Designing a minibinder against an archaeal HEPN domain protein

The target is a HEPN domain-containing protein from Archaea, and the sequence used here may be just one domain of it. The site is a mostly helical surface where aromatic and aliphatic side chains lie among charged ones.

Target sequence: MMSTHLEYAKNLIDKAENFLSKSEEELKRALPSCSNIIANCQTTIELSAKAVFKIMGLEFPKEHQLLFERGEKGEKVKKAAKELLSKEFPKYFAYREELPRLIFLTYFWHRFYTIAKYGIDELNIPPDKLFKKEDAELAIKHARVCINIANNLLINKMGEERR

The starting design is a helical minibinder of 65 residues: MSKKQKELVEELVELLEELFDFIESGGDDIDEFRKLFKQLIEISEKISHSSFEFLIFFSRDARKR

Structure prediction before any mutation:
Amino acid sequence: MMSTHLEYAKNLIDKAENFLSKSEEELKRALPSCSNIIANCQTTIELSAKAVFKIMGLEFPKEHQLLFERGEKGEKVKKAAKELLSKEFPKYFAYREELPRLIFLTYFWHRFYTIAKYGIDELNIPPDKLFKKEDAELAIKHARVCINIANNLLINKMGEERR
Amino acid sequence: MSKKQKELVEELVELLEELFDFIESGGDDIDEFRKLFKQLIEISEKISHSSFEFLIFFSRDARKR
Repeated sequence: MMSTHLEYAKNLIDKAENFLSKSEEELKRALPSCSNIIANCQTTIELSAKAVFKIMGLEFPKEHQLLFERGEKGEKVKKAAKELLSKEFPKYFAYREELPRLIFLTYFWHRFYTIAKYGIDELNIPPDKLFKKEDAELAIKHARVCINIANNLLINKMGEERR
Repeated sequence: MSKKQKELVEELVELLEELFDFIESGGDDIDEFRKLFKQLIEISEKISHSSFEFLIFFSRDARKR
């Protein structure tokens, strides 16, 4: 039987896969909403990152603070990232070197979630004027990478517990 | 980390600050947003995985003053 924190992480990854599947379906449409794809991919990436932290027994910060934001907010996010990267990972986990990029992508795409969802409200700029198909394609690529990292870690951590 | 990779990381941090400052200042120029966003993406795709780890562990607050 899988431990409860690994079951929780699996649930996050399953949800992430649903959002990514929606994004992939939307991209195939004749007139896709590129901004909606980006918003769903951001959710995919965030869920994947939360799963990675949970698998390693760490708390992912609830505030969506920017990694490179000035002052104390940025330092809090850097501290959480450093704690994760200092963990001992399973022997066969294939993506340890990609974790720093996963962390970067999490906070990068988070910065654009509101703009992808609502555009710039006070200027009456809709989100689909800001984002193009090439941006949506990149977001999907990044989201798939992040899910793959989280899933590989889960599988290896589950294998470690059974041994 | 190579000299080229260090320069890319430094440029990435500067562009992130520029884009965030543009957004926070209420910038309404869609073309400027697109320009900064595309530059960020291009640079981030050139940065190696190990250089991202350096960014996390050794990057400095761009506004220390």

Every structure and outcome here is a computed prediction, and none has been measured. Each candidate is built from the reference, the best design so far, and is compared with it. Mutations are always in the binder, and every residue numbered above 65 belongs to the target.

What happens when the binder's second helix takes Phe33Tyr, Arg34Leu and Ile41Ser together? The candidate is a far poorer predicted binder, so the starting design remains the reference. There, Phe33 rests against the target's Phe112, Leu130 and Phe131, and Ile41 against Phe108 and Leu138. Arg34 forms salt bridges with Glu134 and Asp135 and a hydrogen bond to the Leu130 backbone. The candidate cannot be placed reliably, so we can only infer that losing both charge pairing and hydrophobic bulk is costly.

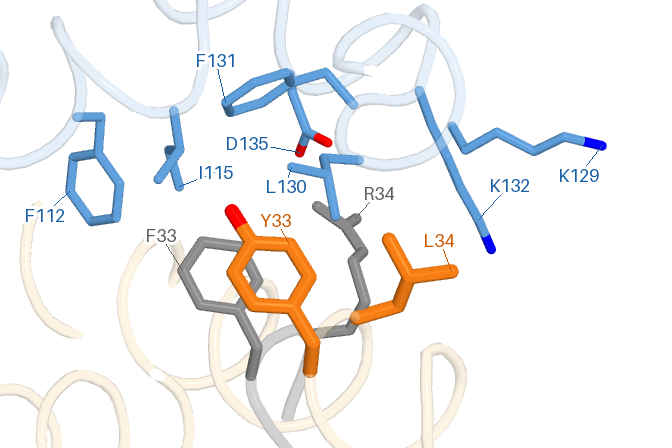
Arg34Leu and Phe33Tyr near the target's Phe112, Leu130, Phe131 and Asp135, with old side chains gray, new ones orange and target residues blue. Each close-up shows one of several predicted models, with close polar atoms joined by dashes; a bond that most other predictions lack is treated as absent in the text.

How does the design respond to Arg34Glu, Glu45Tyr and Glu53Arg? It is expected to be a much weaker binder. Each original residue pairs with an opposite charge on the target: Arg34 with Glu134 and Asp135, Glu45 with Arg101, and Glu53 with Arg96. No trustworthy arrangement emerges for the candidate, but the reversals at 34 and 53 would plausibly turn attraction into repulsion.

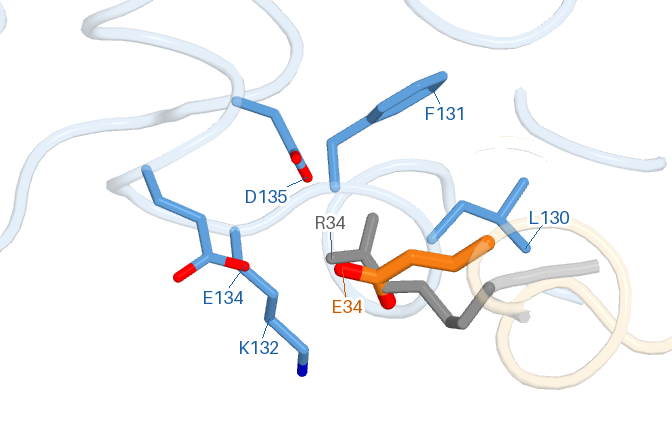
Arg34Glu, overlaid on the reference's pose, beside the target's Lys132, Glu134 and Asp135.

What about Leu12Trp in the first helix, with Ile47Met in a loop? This is a better predicted binder, and it becomes the reference. Leu12 touches the target's Phe104, whereas the broad tryptophan ring reaches Phe108 as well. Ile47 only grazes Arg101 and Met47 has no lasting contact, so tryptophan seems the likelier contributor, though neither is tested alone. Elsewhere, the binder's Phe57 gains Lys78 and Ala81, while its Glu17 loses a salt bridge to Arg70.

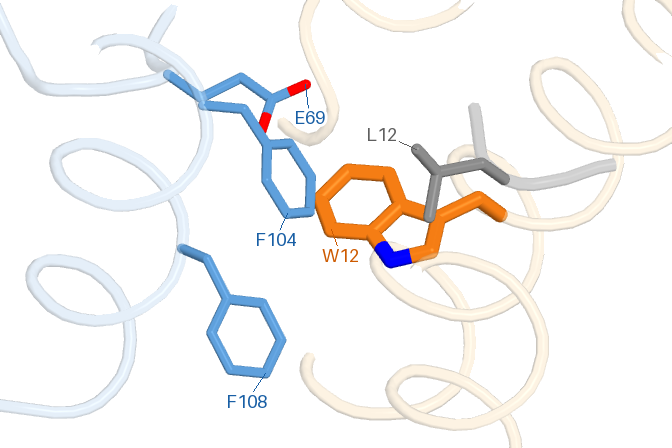
Leu12Trp with the target's Glu69, Phe104 and Phe108.

What does Ile41Phe do on its own? It gives a far poorer predicted binder and is set aside. Phenylalanine keeps isoleucine's contacts with the target's Phe108 and Leu138 and adds His142, so the contacts alone do not explain the drop. Perhaps the rigid ring is too bulky for this spot.

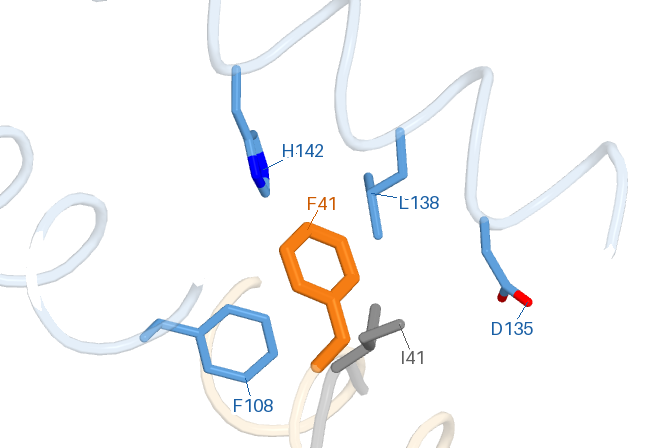
Ile41Phe among the target's Phe108, Asp135, Leu138 and His142.

And His49Pro, at the beginning of the third helix? We can expect a stronger binder, and Pro49 joins Trp12 and Met47 in the reference. Histidine touches the target's Glu97 and hydrogen-bonds to Glu98, while proline keeps only Glu97. Meanwhile, the binder's Trp12 and Leu16 both pick up Tyr107. Proline often suits a helix's first turn, so the benefit may come from a steadier backbone.

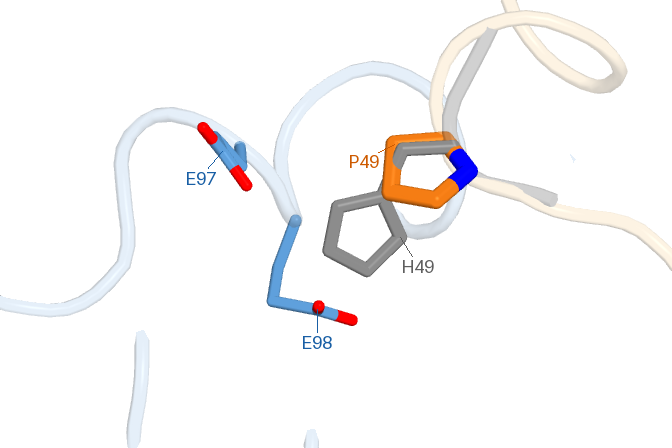
His49Pro next to the target's Glu97 and Glu98.

Where do Arg34Gln, Ser44Asp and Arg60Lys lead? The result is expected to be a far weaker binder. Neutral Gln34 finds a hydrogen bond to the backbone of the target's Lys129 but gives up the salt bridges to Glu134 and Asp135. Asp44 trades serine's contact with Phe104 for salt bridges to Arg101 and Lys141 and a hydrogen bond to His142. Position 60 hardly engages the target either way. New charge pairs evidently do not guarantee a net gain.

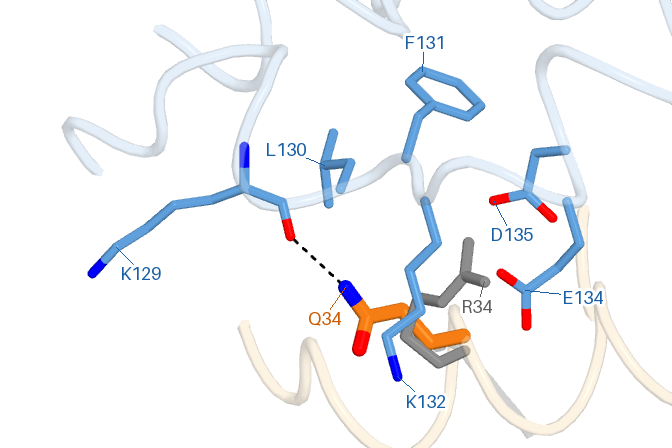
Arg34Gln with the target's Lys129, Lys132, Glu134 and Asp135.

What would you expect from Arg34Tyr with Phe52Trp? The pair makes a much poorer predicted binder, with no dependable placement on the target. Tyrosine cannot reproduce arginine's salt bridges, and tryptophan may crowd the place where Phe52 meets the target's Pro100, Arg101 and Phe104. Their effects cannot be separated.

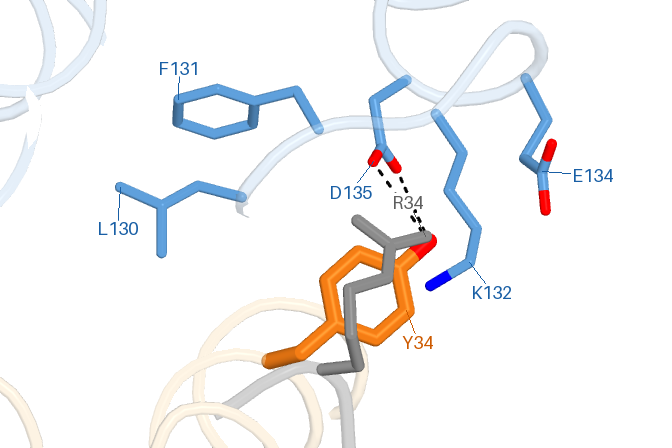
Arg34Tyr near the target's Leu130, Glu134 and Asp135.

How do Leu16Lys, Phe37Met and Glu45Leu fare? A weaker binder is expected, and the reference stands. Phe37 lies among the target's Phe108, Trp109, Phe112 and Phe131, and methionine keeps most of these but loses Phe108. Lys16 holds Tyr107 while exchanging Phe112 for Phe68. Leu45 forfeits glutamate's salt bridge to Arg101 and hydrogen bond to His142. Thinner packing and lost polar contacts may both contribute.

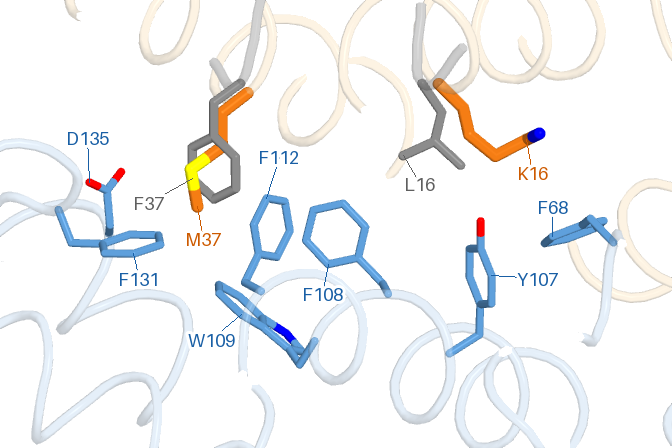
Phe37Met and Leu16Lys with the target's Phe68, Tyr107, Phe108, Trp109 and Phe112.

What follows from Ile23Val, Arg34Gln and Phe57Tyr? This candidate is a poorer predicted binder. Val23 preserves the contact with the target's Ile120, but Gln34 again lacks the salt bridges, despite bonding to the backbone of Lys129 and Leu130. Phe57 spreads across Lys78, Ala81, Lys82 and Leu85, whereas Tyr57 meets only Lys82. Its hydroxyl may be unwelcome on a ledge of aliphatic residues and lysine stems.

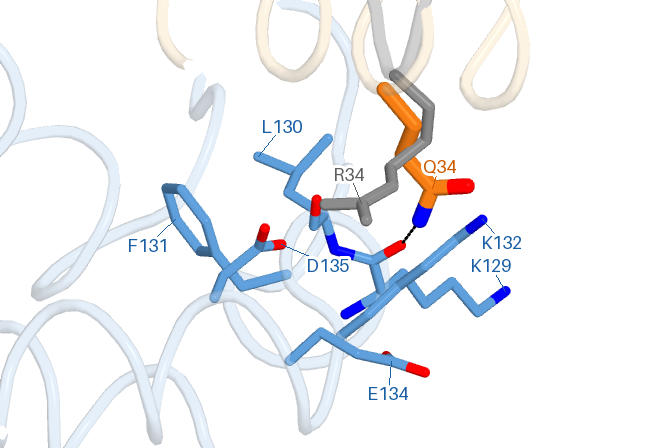
Arg34Gln beside the target's Lys129, Leu130, Glu134 and Asp135.

What if the mutations are Phe20Tyr and Phe37His? We get a far poorer predicted binder. Tyr20 keeps the target's Arg111 and hydrogen-bonds to Tyr107, but loses Phe112 and Ile115. His37 retains Phe108 and Phe112 while letting go of Trp109, Phe131 and Asp135. The likely lesson is that this patch rewards hydrophobic surface, which more polar rings supply less well.

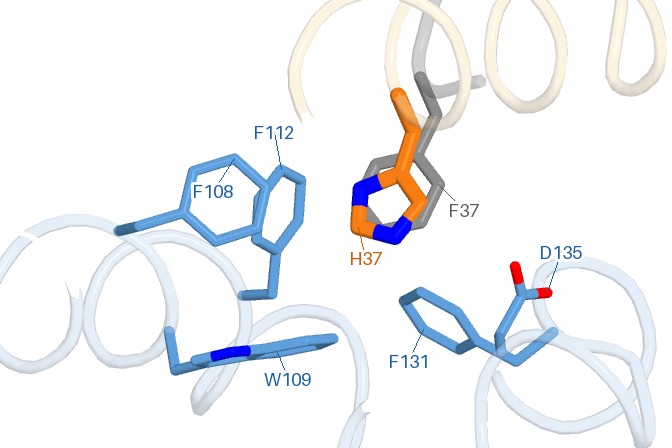
Phe37His among the target's Phe108, Trp109, Phe112 and Phe131.

How about Phe20Met, Ile23Ala and Arg34Ile? This one is expected to be a much weaker binder. In the reference, Phe20 leans on the target's Arg111, Phe112 and Ile115, and Ile23 on Ile120. The candidate's position is too uncertain to read contacts from, but trimming that packing while removing the charge at 34 is a plausible cause.

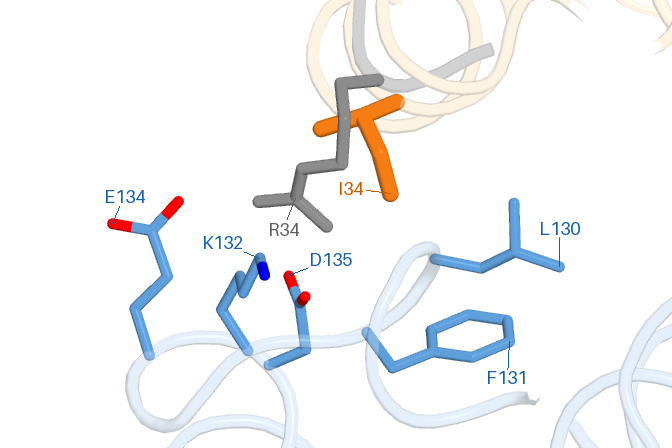
Arg34Ile, overlaid on the reference's pose, near the target's Leu130, Glu134 and Asp135.

What comes of Ile41Leu, Ser44Ile and Phe52Met? They yield a better predicted binder, and all three pass into the reference. Leu41 keeps the target's Phe108 and Leu138 and adds Trp109 and Asp135. Ile44 spans Phe104 and Phe108, where serine meets only Phe104. Met52 holds Arg101 and Phe104 but releases Pro100. Medium-sized aliphatic chains appear to fit this aromatic surface well, although no single mutation can take the credit.

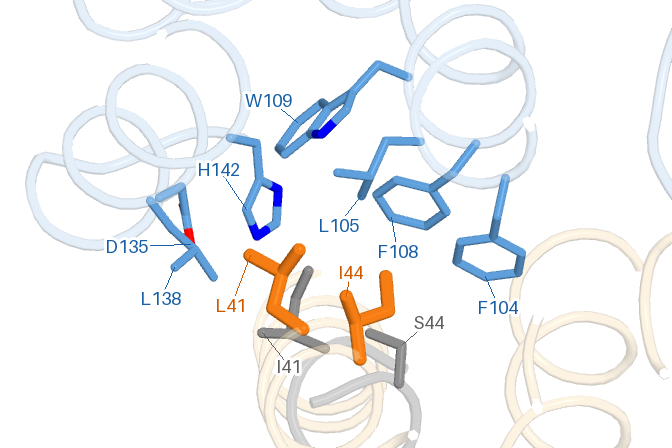
Ile41Leu and Ser44Ile against the target's Phe104, Phe108, Trp109 and Leu138.

Which way does the design move with Met47Tyr and Phe57Glu? It is expected to be a far weaker binder. In the current reference, Met47 lies against the target's Phe104 and its backbone hydrogen-bonds to Arg101, whereas Tyr47 merely brushes Arg101. Glu57 keeps only Lys82 from phenylalanine's ledge and forms no salt bridge. This suggests that the lysines there serve mainly as a packing surface.

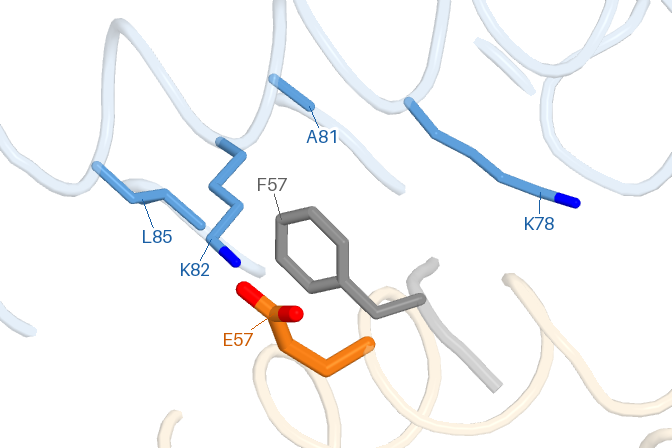
Phe57Glu with the target's Lys78, Ala81, Lys82 and Leu85.

What is the effect of Ile30Val, Ser51Gln and Arg60Asn? The candidate is about as good a predicted binder as the reference, which stays. Val30 keeps the target's Ile125 and swaps Lys129 for Leu130. Position 51 has no regular partner before or after, and Asn60 gains a hydrogen bond to the Leu67 backbone. Contacts along the binder's first helix come and go, and the changes seem to balance.

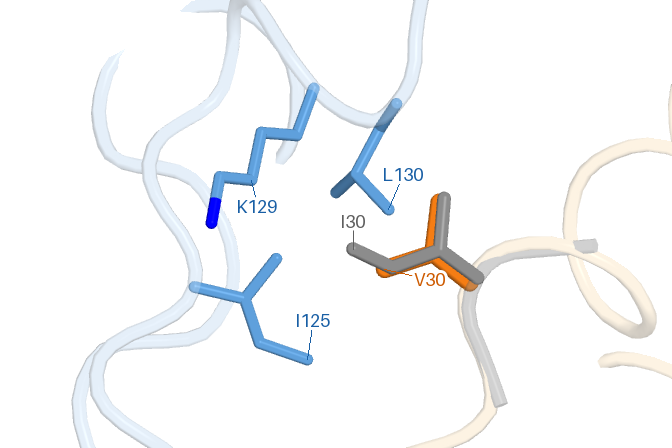
Ile30Val beside the target's Ile125, Lys129 and Leu130.

How do Leu16Tyr, Pro49Val and Asp61Gly compare? The expected binder is neither clearly stronger nor weaker, so none is kept. Tyr16 retains the target's Phe68 and adds a hydrogen bond to Arg111. Pro49 by now touches Arg101, and valine extends that to Pro100 and Phe104, with a backbone hydrogen bond to Arg101. Gly61, however, gives up Phe68 and scarcely reaches Arg70, which may offset those gains.

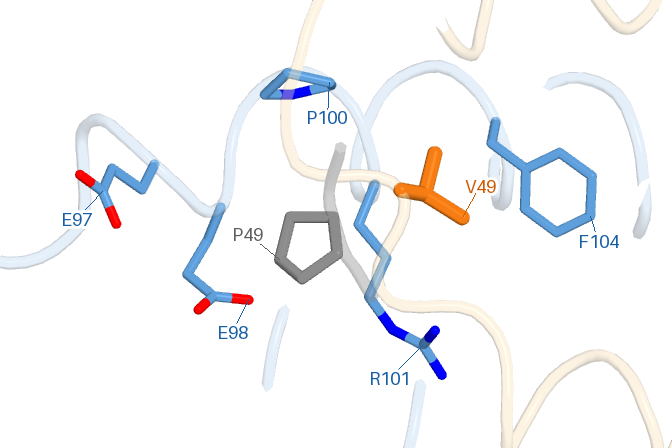
Pro49Val near the target's Pro100, Arg101 and Phe104.

What do Val13Ala and Leu55Phe bring? They give a roughly equal predicted binder, and the reference is unchanged. Ala13 loses valine's contact with the target's Phe68, while Phe55 keeps Phe104 and adds Tyr107. The effects may cancel, or both positions may simply be tolerant.

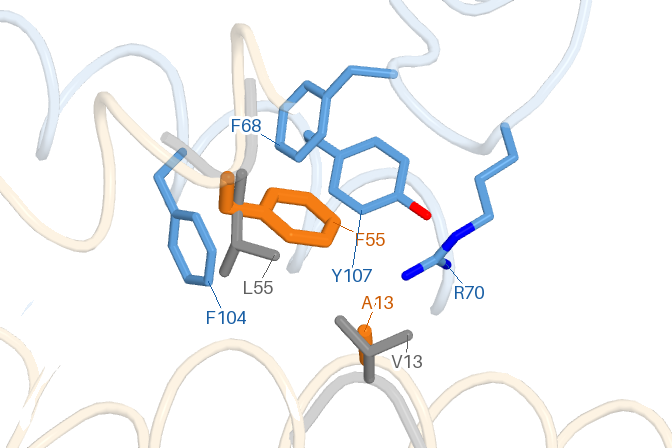
Leu55Phe and Val13Ala with the target's Phe68, Arg70, Phe104 and Tyr107.

The best design overall carries Leu12Trp, Ile41Leu, Ser44Ile, Ile47Met, His49Pro and Phe52Met. It is a far better predicted binder than the starting design, and its interface is modelled with confidence.

Final sequence: MSKKQKELVEEWVELLEELFDFIESGGDDIDEFRKLFKQLLEIIEKMSPSSMEFLIFFSRDARKR

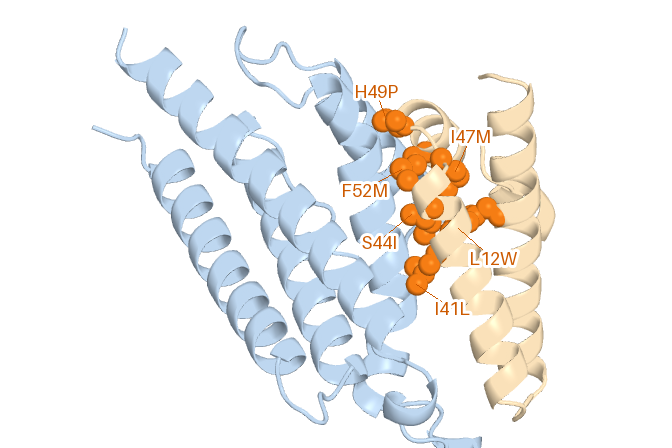
The whole final complex, with the target pale blue, the binder pale orange and side chains that differ from the start as orange spheres.

So what does this target want? The predictions favor hydrophobic cover for its aromatic stretch of Phe104, Phe108, Trp109, Phe112 and Phe131. The binder supplies this with tryptophan at 12, phenylalanines at 20, 33 and 37, medium aliphatic chains at 41 and 44, and methionines at 47 and 52. Proline is favored over histidine at 49, though valine there appears in a comparable design.

Around that core, the predictions favor arginine at 34, facing the target's Glu134 and Asp135. Every candidate that replaces it falls behind, although always with other mutations present. They also favor keeping glutamate at 45, which ends up paired with Lys141 and His142, and phenylalanine at 57 on the ledge from Lys78 to Leu85. The clearest thing to avoid is phenylalanine at 41. The combined mutations also argue against reversing paired charges and against more polar side chains at 20, 37, 41, 44 and 57.